Side-chain changes in a nanobody against lipoate protein ligase

The target was lipoate protein ligase from Aquificaceae: MIEVRTGAENMTIDWENLLALEEGRREPTKRIYMWSEPTISIGYSQKPREFALPVIRRPTGGGALVHGWDISFSLVDYKEVWGRSFTDIYRNFSERLVDTFRKMGINVELHKQRGNQTHHYFCFFYPNFGELTVGGKKFVACAMRTLKTAFLVHGSVFLNFDYFMLSQITQVPQEELKGRIVCAEEMGLGKEEILQVLCESL

The starting nanobody, numbered sequentially along its chain, was: QVQLVESGGGLVQPGGSLRLSCVDSRSDLSLYITNWYRQAPGKERELVAALFDDTSKIYADSVKGRFTISRDNAKNTVYLQMRDLKPEDTAVYYCNLVSDESGEVSPWGQGTQVTVSS

In silico complex, binder last:
Amino acid sequence: MIEVRTGAENMTIDWENLLALEEGRREPTKRIYMWSEPTISIGYSQKPREFALPVIRRPTGGGALVHGWDISFSLVDYKEVWGRSFTDIYRNFSERLVDTFRKMGINVELHKQRGNQTHHYFCFFYPNFGELTVGGKKFVACAMRTLKTAFLVHGSVFLNFDYFMLSQITQVPQEELKGRIVCAEEMGLGKEEILQVLCESL
Amino acid sequence: QVQLVESGGGLVQPGGSLRLSCVDSRSDLSLYITNWYRQAPGKERELVAALFDDTSKIYADSVKGRFTISRDNAKNTVYLQMRDLKPEDTAVYYCNLVSDESGEVSPWGQGTQVTVSS
Repeated sequence: MIEVRTGAENMTIDWENLLALEEGRREPTKRIYMWSEPTISIGYSQKPREFALPVIRRPTGGGALVHGWDISFSLVDYKEVWGRSFTDIYRNFSERLVDTFRKMGINVELHKQRGNQTHHYFCFFYPNFGELTVGGKKFVACAMRTLKTAFLVHGSVFLNFDYFMLSQITQVPQEELKGRIVCAEEMGLGKEEILQVLCESL
Repeated sequence: QVQLVESGGGLVQPGGSLRLSCVDSRSDLSLYITNWYRQAPGKERELVAALFDDTSKIYADSVKGRFTISRDNAKNTVYLQMRDLKPEDTAVYYCNLVSDESGEVSPWGQGTQVTVSS
């Protein structure tokens, strides 16, 4: 069953799971979750801004992301299982997602270039290294944090957009959004197919 | 040997306030992520708050709006300001550090007891 929790709960659980694994208090964990209300998450170092939605800070980097139309996931595991460096771990995780989507007939691509759009408050609209696209449009957003022996990777698969609401929240015209992002519903996929990919990939 | 020392606990009535302190004589705490945890009898230790930097903080839902985590760089001290205390807040409170550079997590200290009772 998919967990449904507030942004504060989701981010606190992800952070605590990472700390607990690093400290030897817990085993590796994985979560598939949704947000109980539309929420903006902001990266670890972002300056907060006021929005008409709740705003929550992530323990991971990156730009702001609008939640409420996505299925989110997290994986907390030991670095040595996945790779030697931040980049290797991130790539290997993202490639597992790519492989699983492709087995389902969904032609996602792993974005391999650094994004050049750090001046936008919302990184939601530009793919960065390790994120997944379909036809050049962002489909899966990810962020990662490492400790000495453990890491947290978490992210969101875009499920079903309300382009009008997203346009209002982000102040980006709907047509520009449609050129930058894509969701599962637009590809004929539902919540159950995305859940299957996440269960097989994590 | 230097290690984290928690202090500032005590007995208070419901609705009261306490300010907990976390210090380490060998470490510049501005270089670390500081976490506050609590552990009630018979329960698992739980994260209460985390301070990533002066503007980057996480709070558990159960304490949001009542607890404030902060750092005083001049005193090299991280605080947990607890207000509107409830019997459910009764626990031993611990801090630990995460090195931003290495990702290492500090050992646990002795903690400081907070008791909220009428």

All structures here were computed, and the effect of each change was inferred from those predictions rather than measured.

1. The first mutant, Gly103 to Val, was classed as reducing predicted affinity. In the starting design, which served as our baseline, this CDR3 glycine made a backbone-to-backbone hydrogen bond with the target's Lys148. With valine there, the nanobody could no longer be placed reliably on the target. Glycine can approach another chain closely and adopt backbone angles that a branched residue resists, so valine may have crowded the contact or bent the loop away from it. Gly103 stayed.

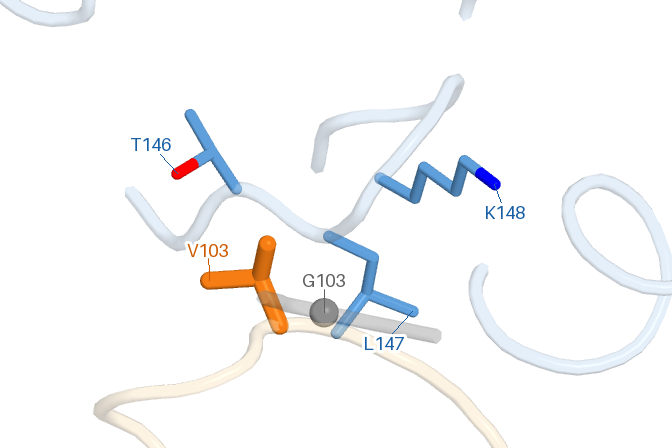
Gly103 to Val beside the target's Thr146, Leu147 and Lys148, with the old residue in gray, the new one in orange and the target's residues in blue. These views use one predicted model apiece and draw its polar contacts as dashes; the text counts only contacts that most of the models share.

2. As for Thr55 to Tyr, in CDR2, predicted binding was about the same. Threonine had hydrogen-bonded to the target's Arg57 through its backbone, and tyrosine kept that bond. Nearby, the nanobody's Phe52 picked up a contact with the target's Arg145, to no clear benefit. A bond made by the main chain can survive a large change of side chain, and the new ring apparently found nothing useful to do. The baseline kept its threonine.

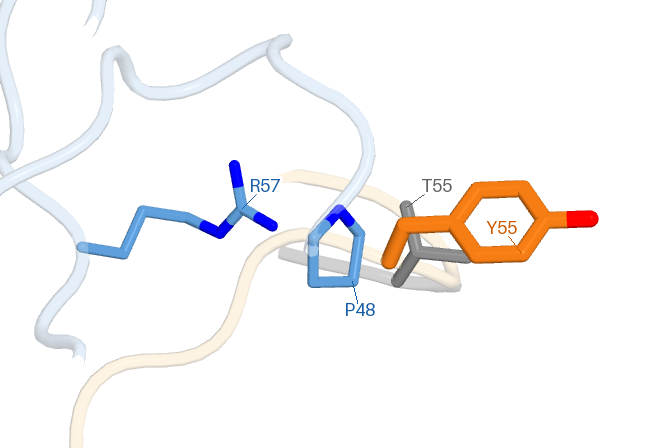
Thr55 to Tyr, shown with the target's Pro48 and Arg57.

3. Next came Ile33 to Lys, and predicted affinity for the target worsened. This CDR1 isoleucine had rested against the target's Trp15, whereas the lysine mutant gave no dependable model of the complex. Trp15 sits on a helix and offers a broad, largely nonpolar ring. Replacing its compact hydrocarbon partner with a flexible, charged one probably weakened the packing and added the cost of drawing a charge out of water. The change was dropped.

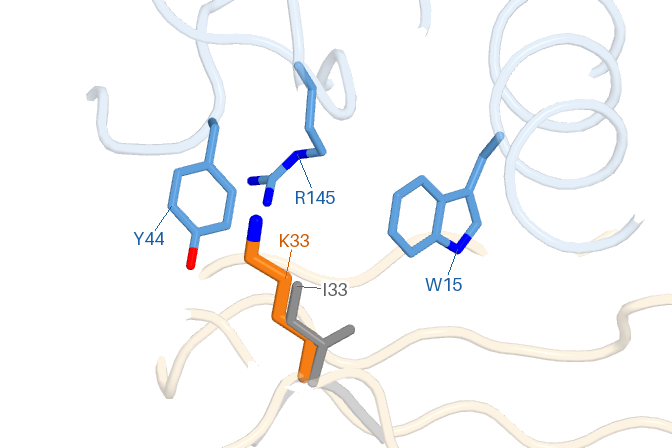
Ile33 to Lys, laid onto the earlier design's pose, with the target's Trp15, Tyr44 and Arg145.

4. The mutant Phe52 to Ile fell into the affinity-reducing class in the predictions. From CDR2, the phenylalanine had touched the target's Trp15, Tyr44 and Pro59, a cluster of rings well suited to an aromatic partner. With isoleucine, the binding arrangement became uncertain. Both side chains are hydrophobic, so the likely lesson was about shape: a shorter, branched group could not span the surface that a flat ring had covered. Phe52 remained.

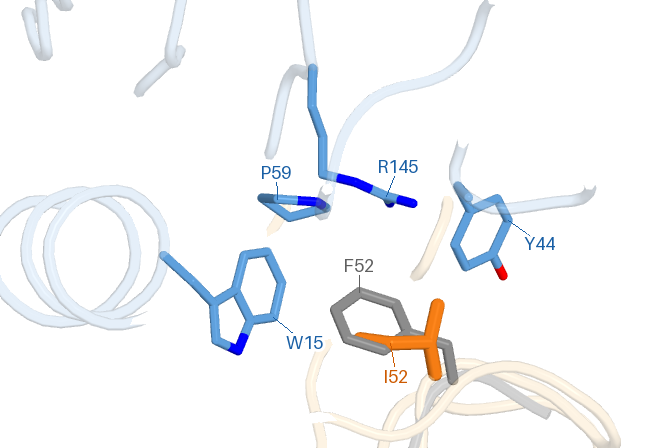
Phe52 to Ile, laid onto the earlier design's pose, with the target's Trp15, Tyr44, Pro59 and Arg145.

5. In the case of Thr55 to Ser, predicted binding suffered. Threonine's link to the target's Arg57 ran through the backbone, which serine shares, yet no trustworthy complex emerged. The contacts did not explain this. Since tyrosine had been tolerated, the position hardly demanded threonine's exact shape; perhaps some side-chain bulk helped steady CDR2, but that was only a guess. The baseline was left alone.

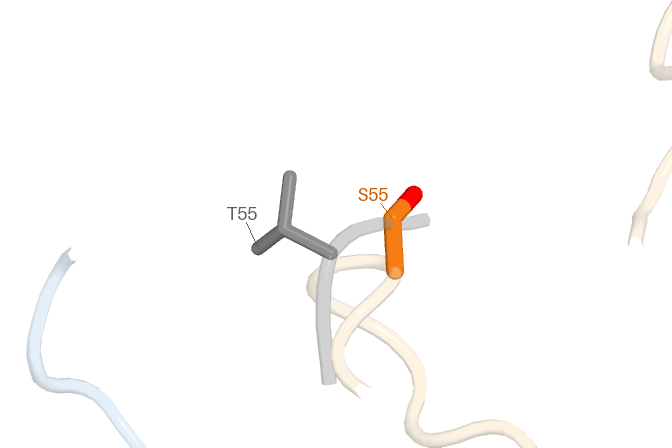
Thr55 to Ser, with no target residue near enough to be drawn.

6. Then came Ile58 to Leu, also in CDR2, and predicted affinity improved. Isoleucine had lain against the target's Thr12 and Pro59, while leucine met Met11 on the helix and Ile56 on a strand. The two side chains are isomers, but leucine branches one carbon farther from the backbone. That geometry seems to have carried its methyl groups to a more hydrophobic pair of partners. This mutant became the baseline, and Leu58 was carried forward.

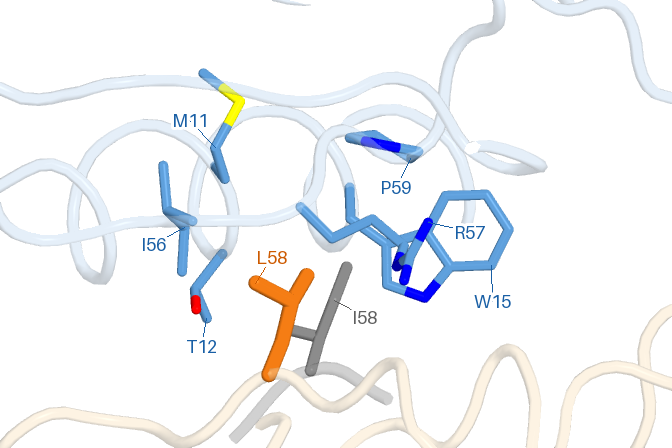
Ile58 to Leu among the target's Met11, Thr12, Trp15, Ile56, Arg57 and Pro59.

7. On this new baseline, the mutant Leu58 to Val was classed as strongly reducing predicted affinity. Leucine had bridged the target's Met11 and Ile56, and valine left the complex without a convincing arrangement. Valine is a carbon shorter and branches right next to the backbone. It probably fell short of those partners, and it also had less surface to offer than the original isoleucine. Leu58 stayed.

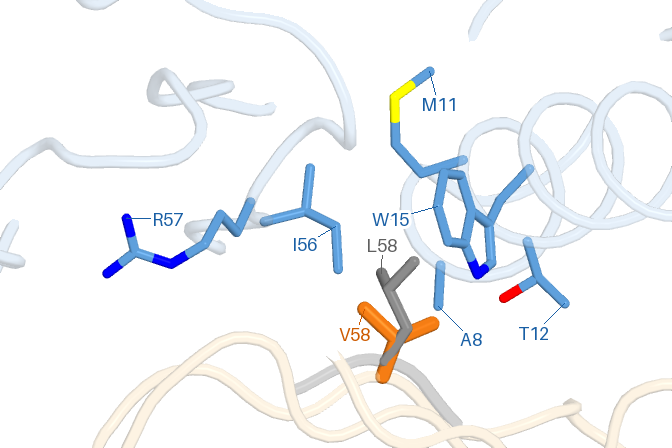
Leu58 to Val, with the target's Ala8, Met11, Thr12, Trp15, Ile56 and Arg57.

8. With Asn35 to Trp, in CDR1, predicted binding suffered badly. In the baseline, the asparagine both hydrogen-bonded to the target's Trp15 and nestled against it. The mutant could not be positioned with any assurance. Pairing one tryptophan with another may sound attractive, but the nanobody already surrounded this ring closely. The larger side chain likely lacked room, and it also removed the amide that had made the hydrogen bond. Asn35 was retained.

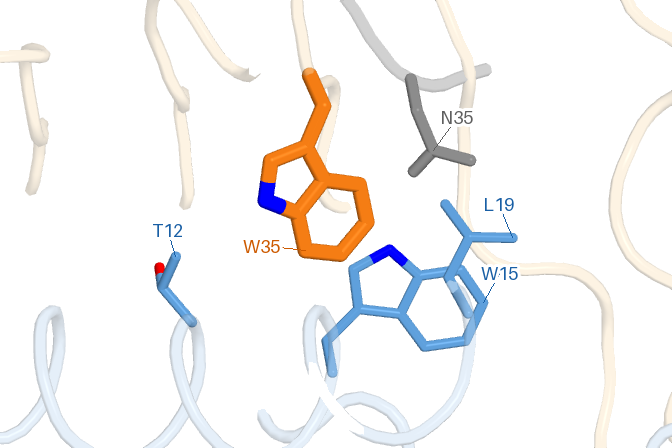
Asn35 to Trp, with the target's Thr12, Trp15 and Leu19.

9. Leu58 to Gln followed, and predicted affinity dropped sharply. Where leucine had fitted against the target's Met11 and Ile56, glutamine yielded no reliable binding geometry. Glutamine has enough length, but it ends in a polar amide, and those hydrophobic side chains offer little to replace its hydrogen bonds with water. Taken with the valine result, this suggested that the site needed both reach and nonpolar character. The baseline held.

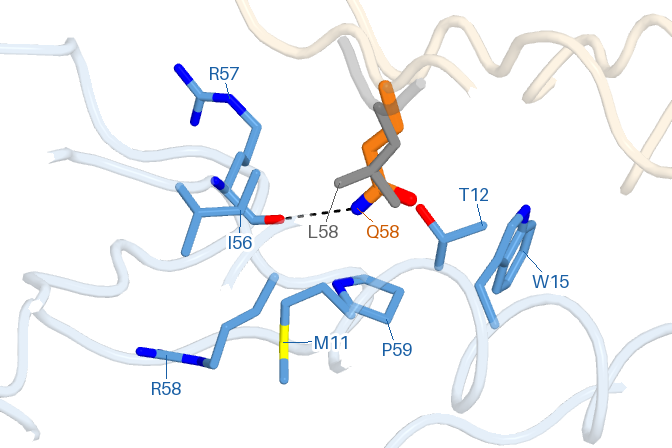
Leu58 to Gln, with the target's Met11, Thr12, Trp15, Ile56, Arg57, Arg58 and Pro59.

10. The mutant Gly103 to Leu was rated strongly affinity-reducing by the predictions. Glycine still supplied the backbone hydrogen bond to the target's Lys148, and with leucine, as with valine, the model of the complex became unreliable. Moving the branch point outward was therefore no remedy in this part of CDR3. The simplest reading was that the close meeting of the two backbones left little room for a bulky side chain. Glycine was kept.

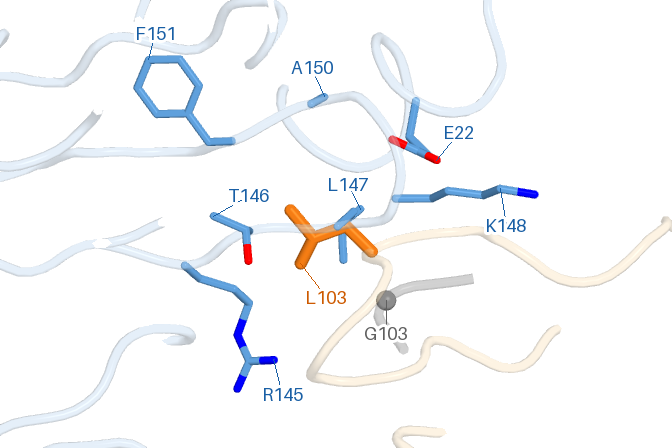
Gly103 to Leu, laid onto the earlier design's pose, with the target's Glu22, Arg145, Thr146, Leu147, Lys148, Ala150 and Phe151.

11. When it came to Val98 to Ile, predicted binding was far weaker. This CDR3 valine was another of the baseline's contacts with the target's Trp15, and the isoleucine mutant had no well-defined placement. The change added just one carbon and preserved the hydrophobic chemistry. So large a penalty suggested that the space beside Trp15 was already full, although no clash could be established from so uncertain a model. Val98 stayed.

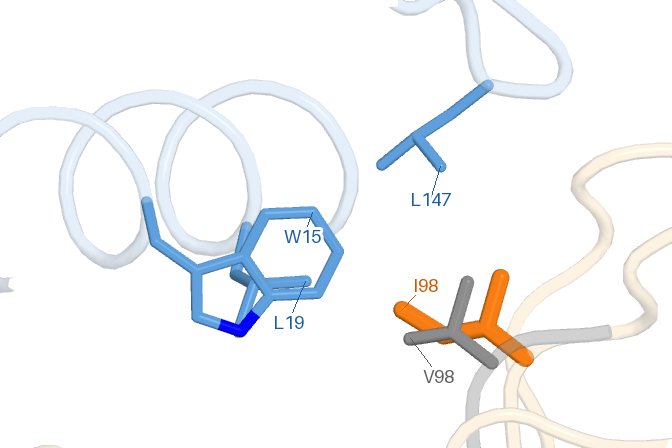
Val98 to Ile, with the target's Trp15, Leu19 and Leu147.

12. Phe52 to Ile was then made again, this time alongside Leu58, and predicted affinity worsened greatly. The phenylalanine had still been lying against the target's Trp15, Tyr44 and Pro59, and once more isoleucine gave no credible complex. The improvement at position 58 did not compensate for losing the ring. Seeing the same direction in both backgrounds strengthened the inference that this patch needed a broad aromatic face. Phe52 was kept.

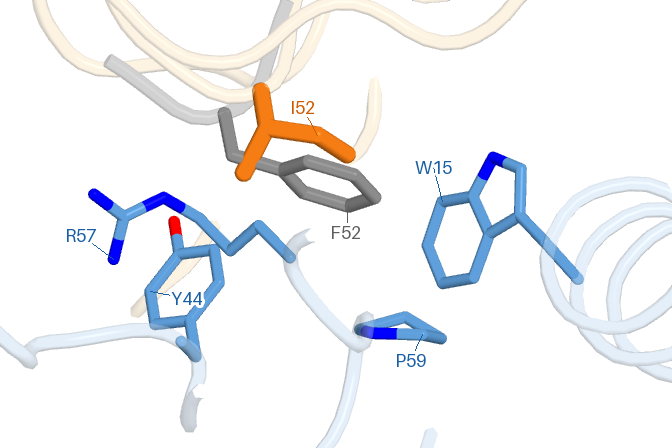
Phe52 to Ile in the Leu58 background, with the target's Trp15, Tyr44, Arg57 and Pro59.

13. The mutant Leu58 to Tyr was classed as greatly lowering predicted affinity. Leucine's fit against the target's Met11 and Ile56 gave way to a complex that could not be modelled with confidence. A long, rigid ring tipped with a hydroxyl was probably too much for the space between helix and strand. This position now looked narrowly specified: valine seemed too short, glutamine too polar and tyrosine too large, while isoleucine served less well than leucine. The baseline did not move.

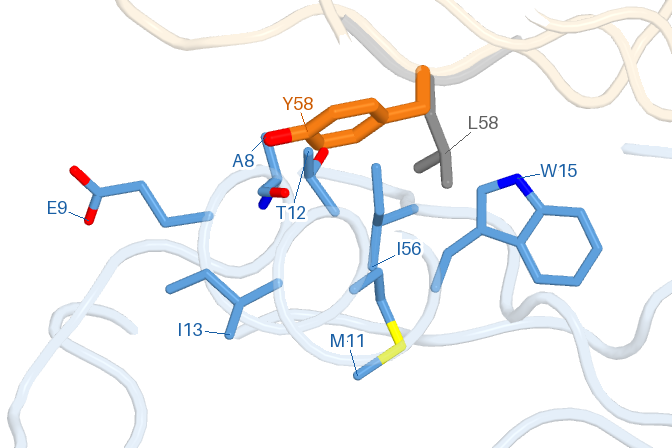
Leu58 to Tyr, laid onto the earlier design's pose, with the target's Ala8, Glu9, Met11, Thr12, Ile13, Trp15 and Ile56.

14. As for Asn35 to Tyr, predicted binding fell steeply. Asparagine's hydrogen bond and close contact with the target's Trp15 were exchanged for another uncertain placement. Tyrosine can form hydrogen bonds too, but its hydroxyl lies much farther from the backbone than the asparagine amide. Both aromatic replacements pointed toward a tight site suited to a small polar residue, though neither separated the cost of added bulk from that of losing the amide. Asn35 remained.

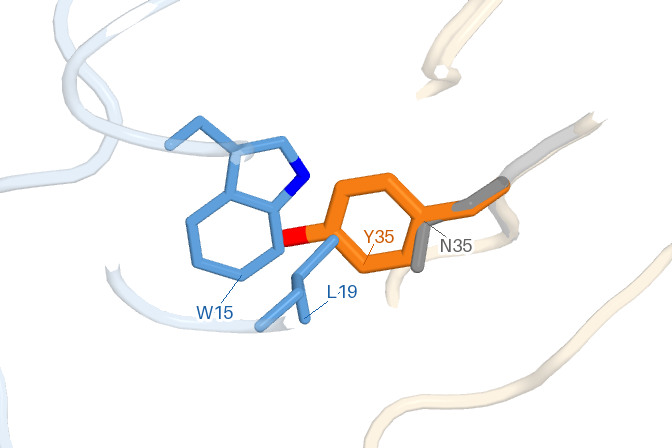
Asn35 to Tyr, with the target's Trp15 and Leu19.

15. Val105 to Ile came next, in CDR3, and predicted affinity improved greatly. Valine had leaned on the target's Glu22 and Glu23; isoleucine kept those contacts and also reached Leu19 on the same helix. Elsewhere, the nanobody's framework residue Tyr37 gained a hydrogen bond and packing with the target's Glu16, and its Leu58 gained contact with Thr12, while its Asn96 lost a hydrogen bond to Glu23. The same added carbon that was costly at position 98 apparently found space and a hydrophobic partner here, and may have settled the nanobody more snugly along the helix. This mutant became the baseline.

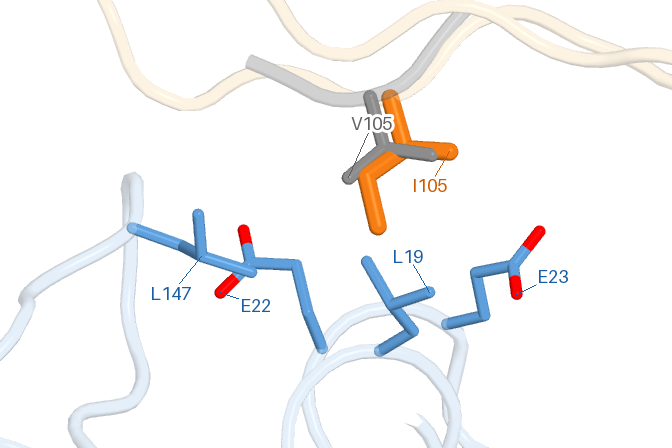
Val105 to Ile, with the target's Leu19, Glu22, Glu23 and Leu147.

The best design overall carried Ile58 to Leu and Val105 to Ile. It had a confidently modelled interface and was predicted to bind far better than the start.

Its sequence was: QVQLVESGGGLVQPGGSLRLSCVDSRSDLSLYITNWYRQAPGKERELVAALFDDTSKLYADSVKGRFTISRDNAKNTVYLQMRDLKPEDTAVYYCNLVSDESGEISPWGQGTQVTVSS

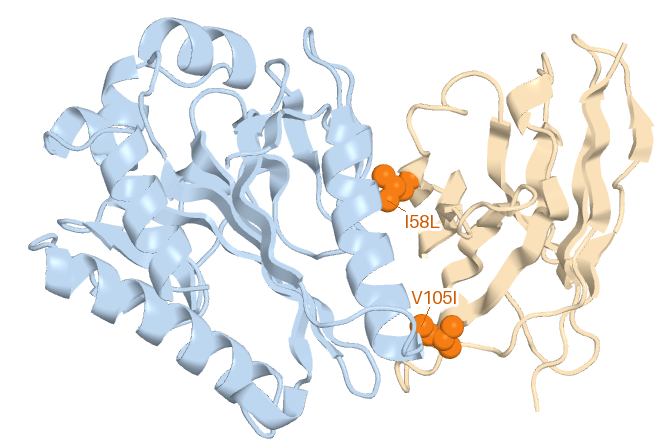
The whole final complex, with the target in pale blue, the nanobody in pale orange and the side chains that differ from the start as orange spheres.

So what did this target want from a binder? The predictions favored a close fit along the helix bearing its Trp15. Around that ring, they preferred the nanobody's nonpolar Ile33, small polar Asn35, compact Val98 and aromatic Phe52, the last also covering the target's Tyr44 and Pro59. The gains came from medium-sized aliphatic side chains with suitable reach: Leu58 toward the target's Met11 and Ile56, and Ile105 toward its Leu19.

Backbone hydrogen bonds tied the nanobody's Gly103 to the target's Lys148, and its Thr55 to Arg57. The first position favored glycine, while the second accepted threonine or tyrosine. The final model also paired the nanobody's Tyr37 with the target's Glu16 and Arg25, its Ser56 with Tyr44 and Arg57, and its Glu44 and Glu104 in salt bridges with Arg26 and Lys148, respectively, though none of those positions was varied.

The predictions argued against charge at nanobody position 33, extra bulk at 35, 98 or 103, loss of the ring at 52, serine at 55, and a short, polar or aromatic side chain at 58. Above all, they favored small adjustments of shape that reached a neighboring hydrophobic surface while leaving the fit around the target's Trp15 intact.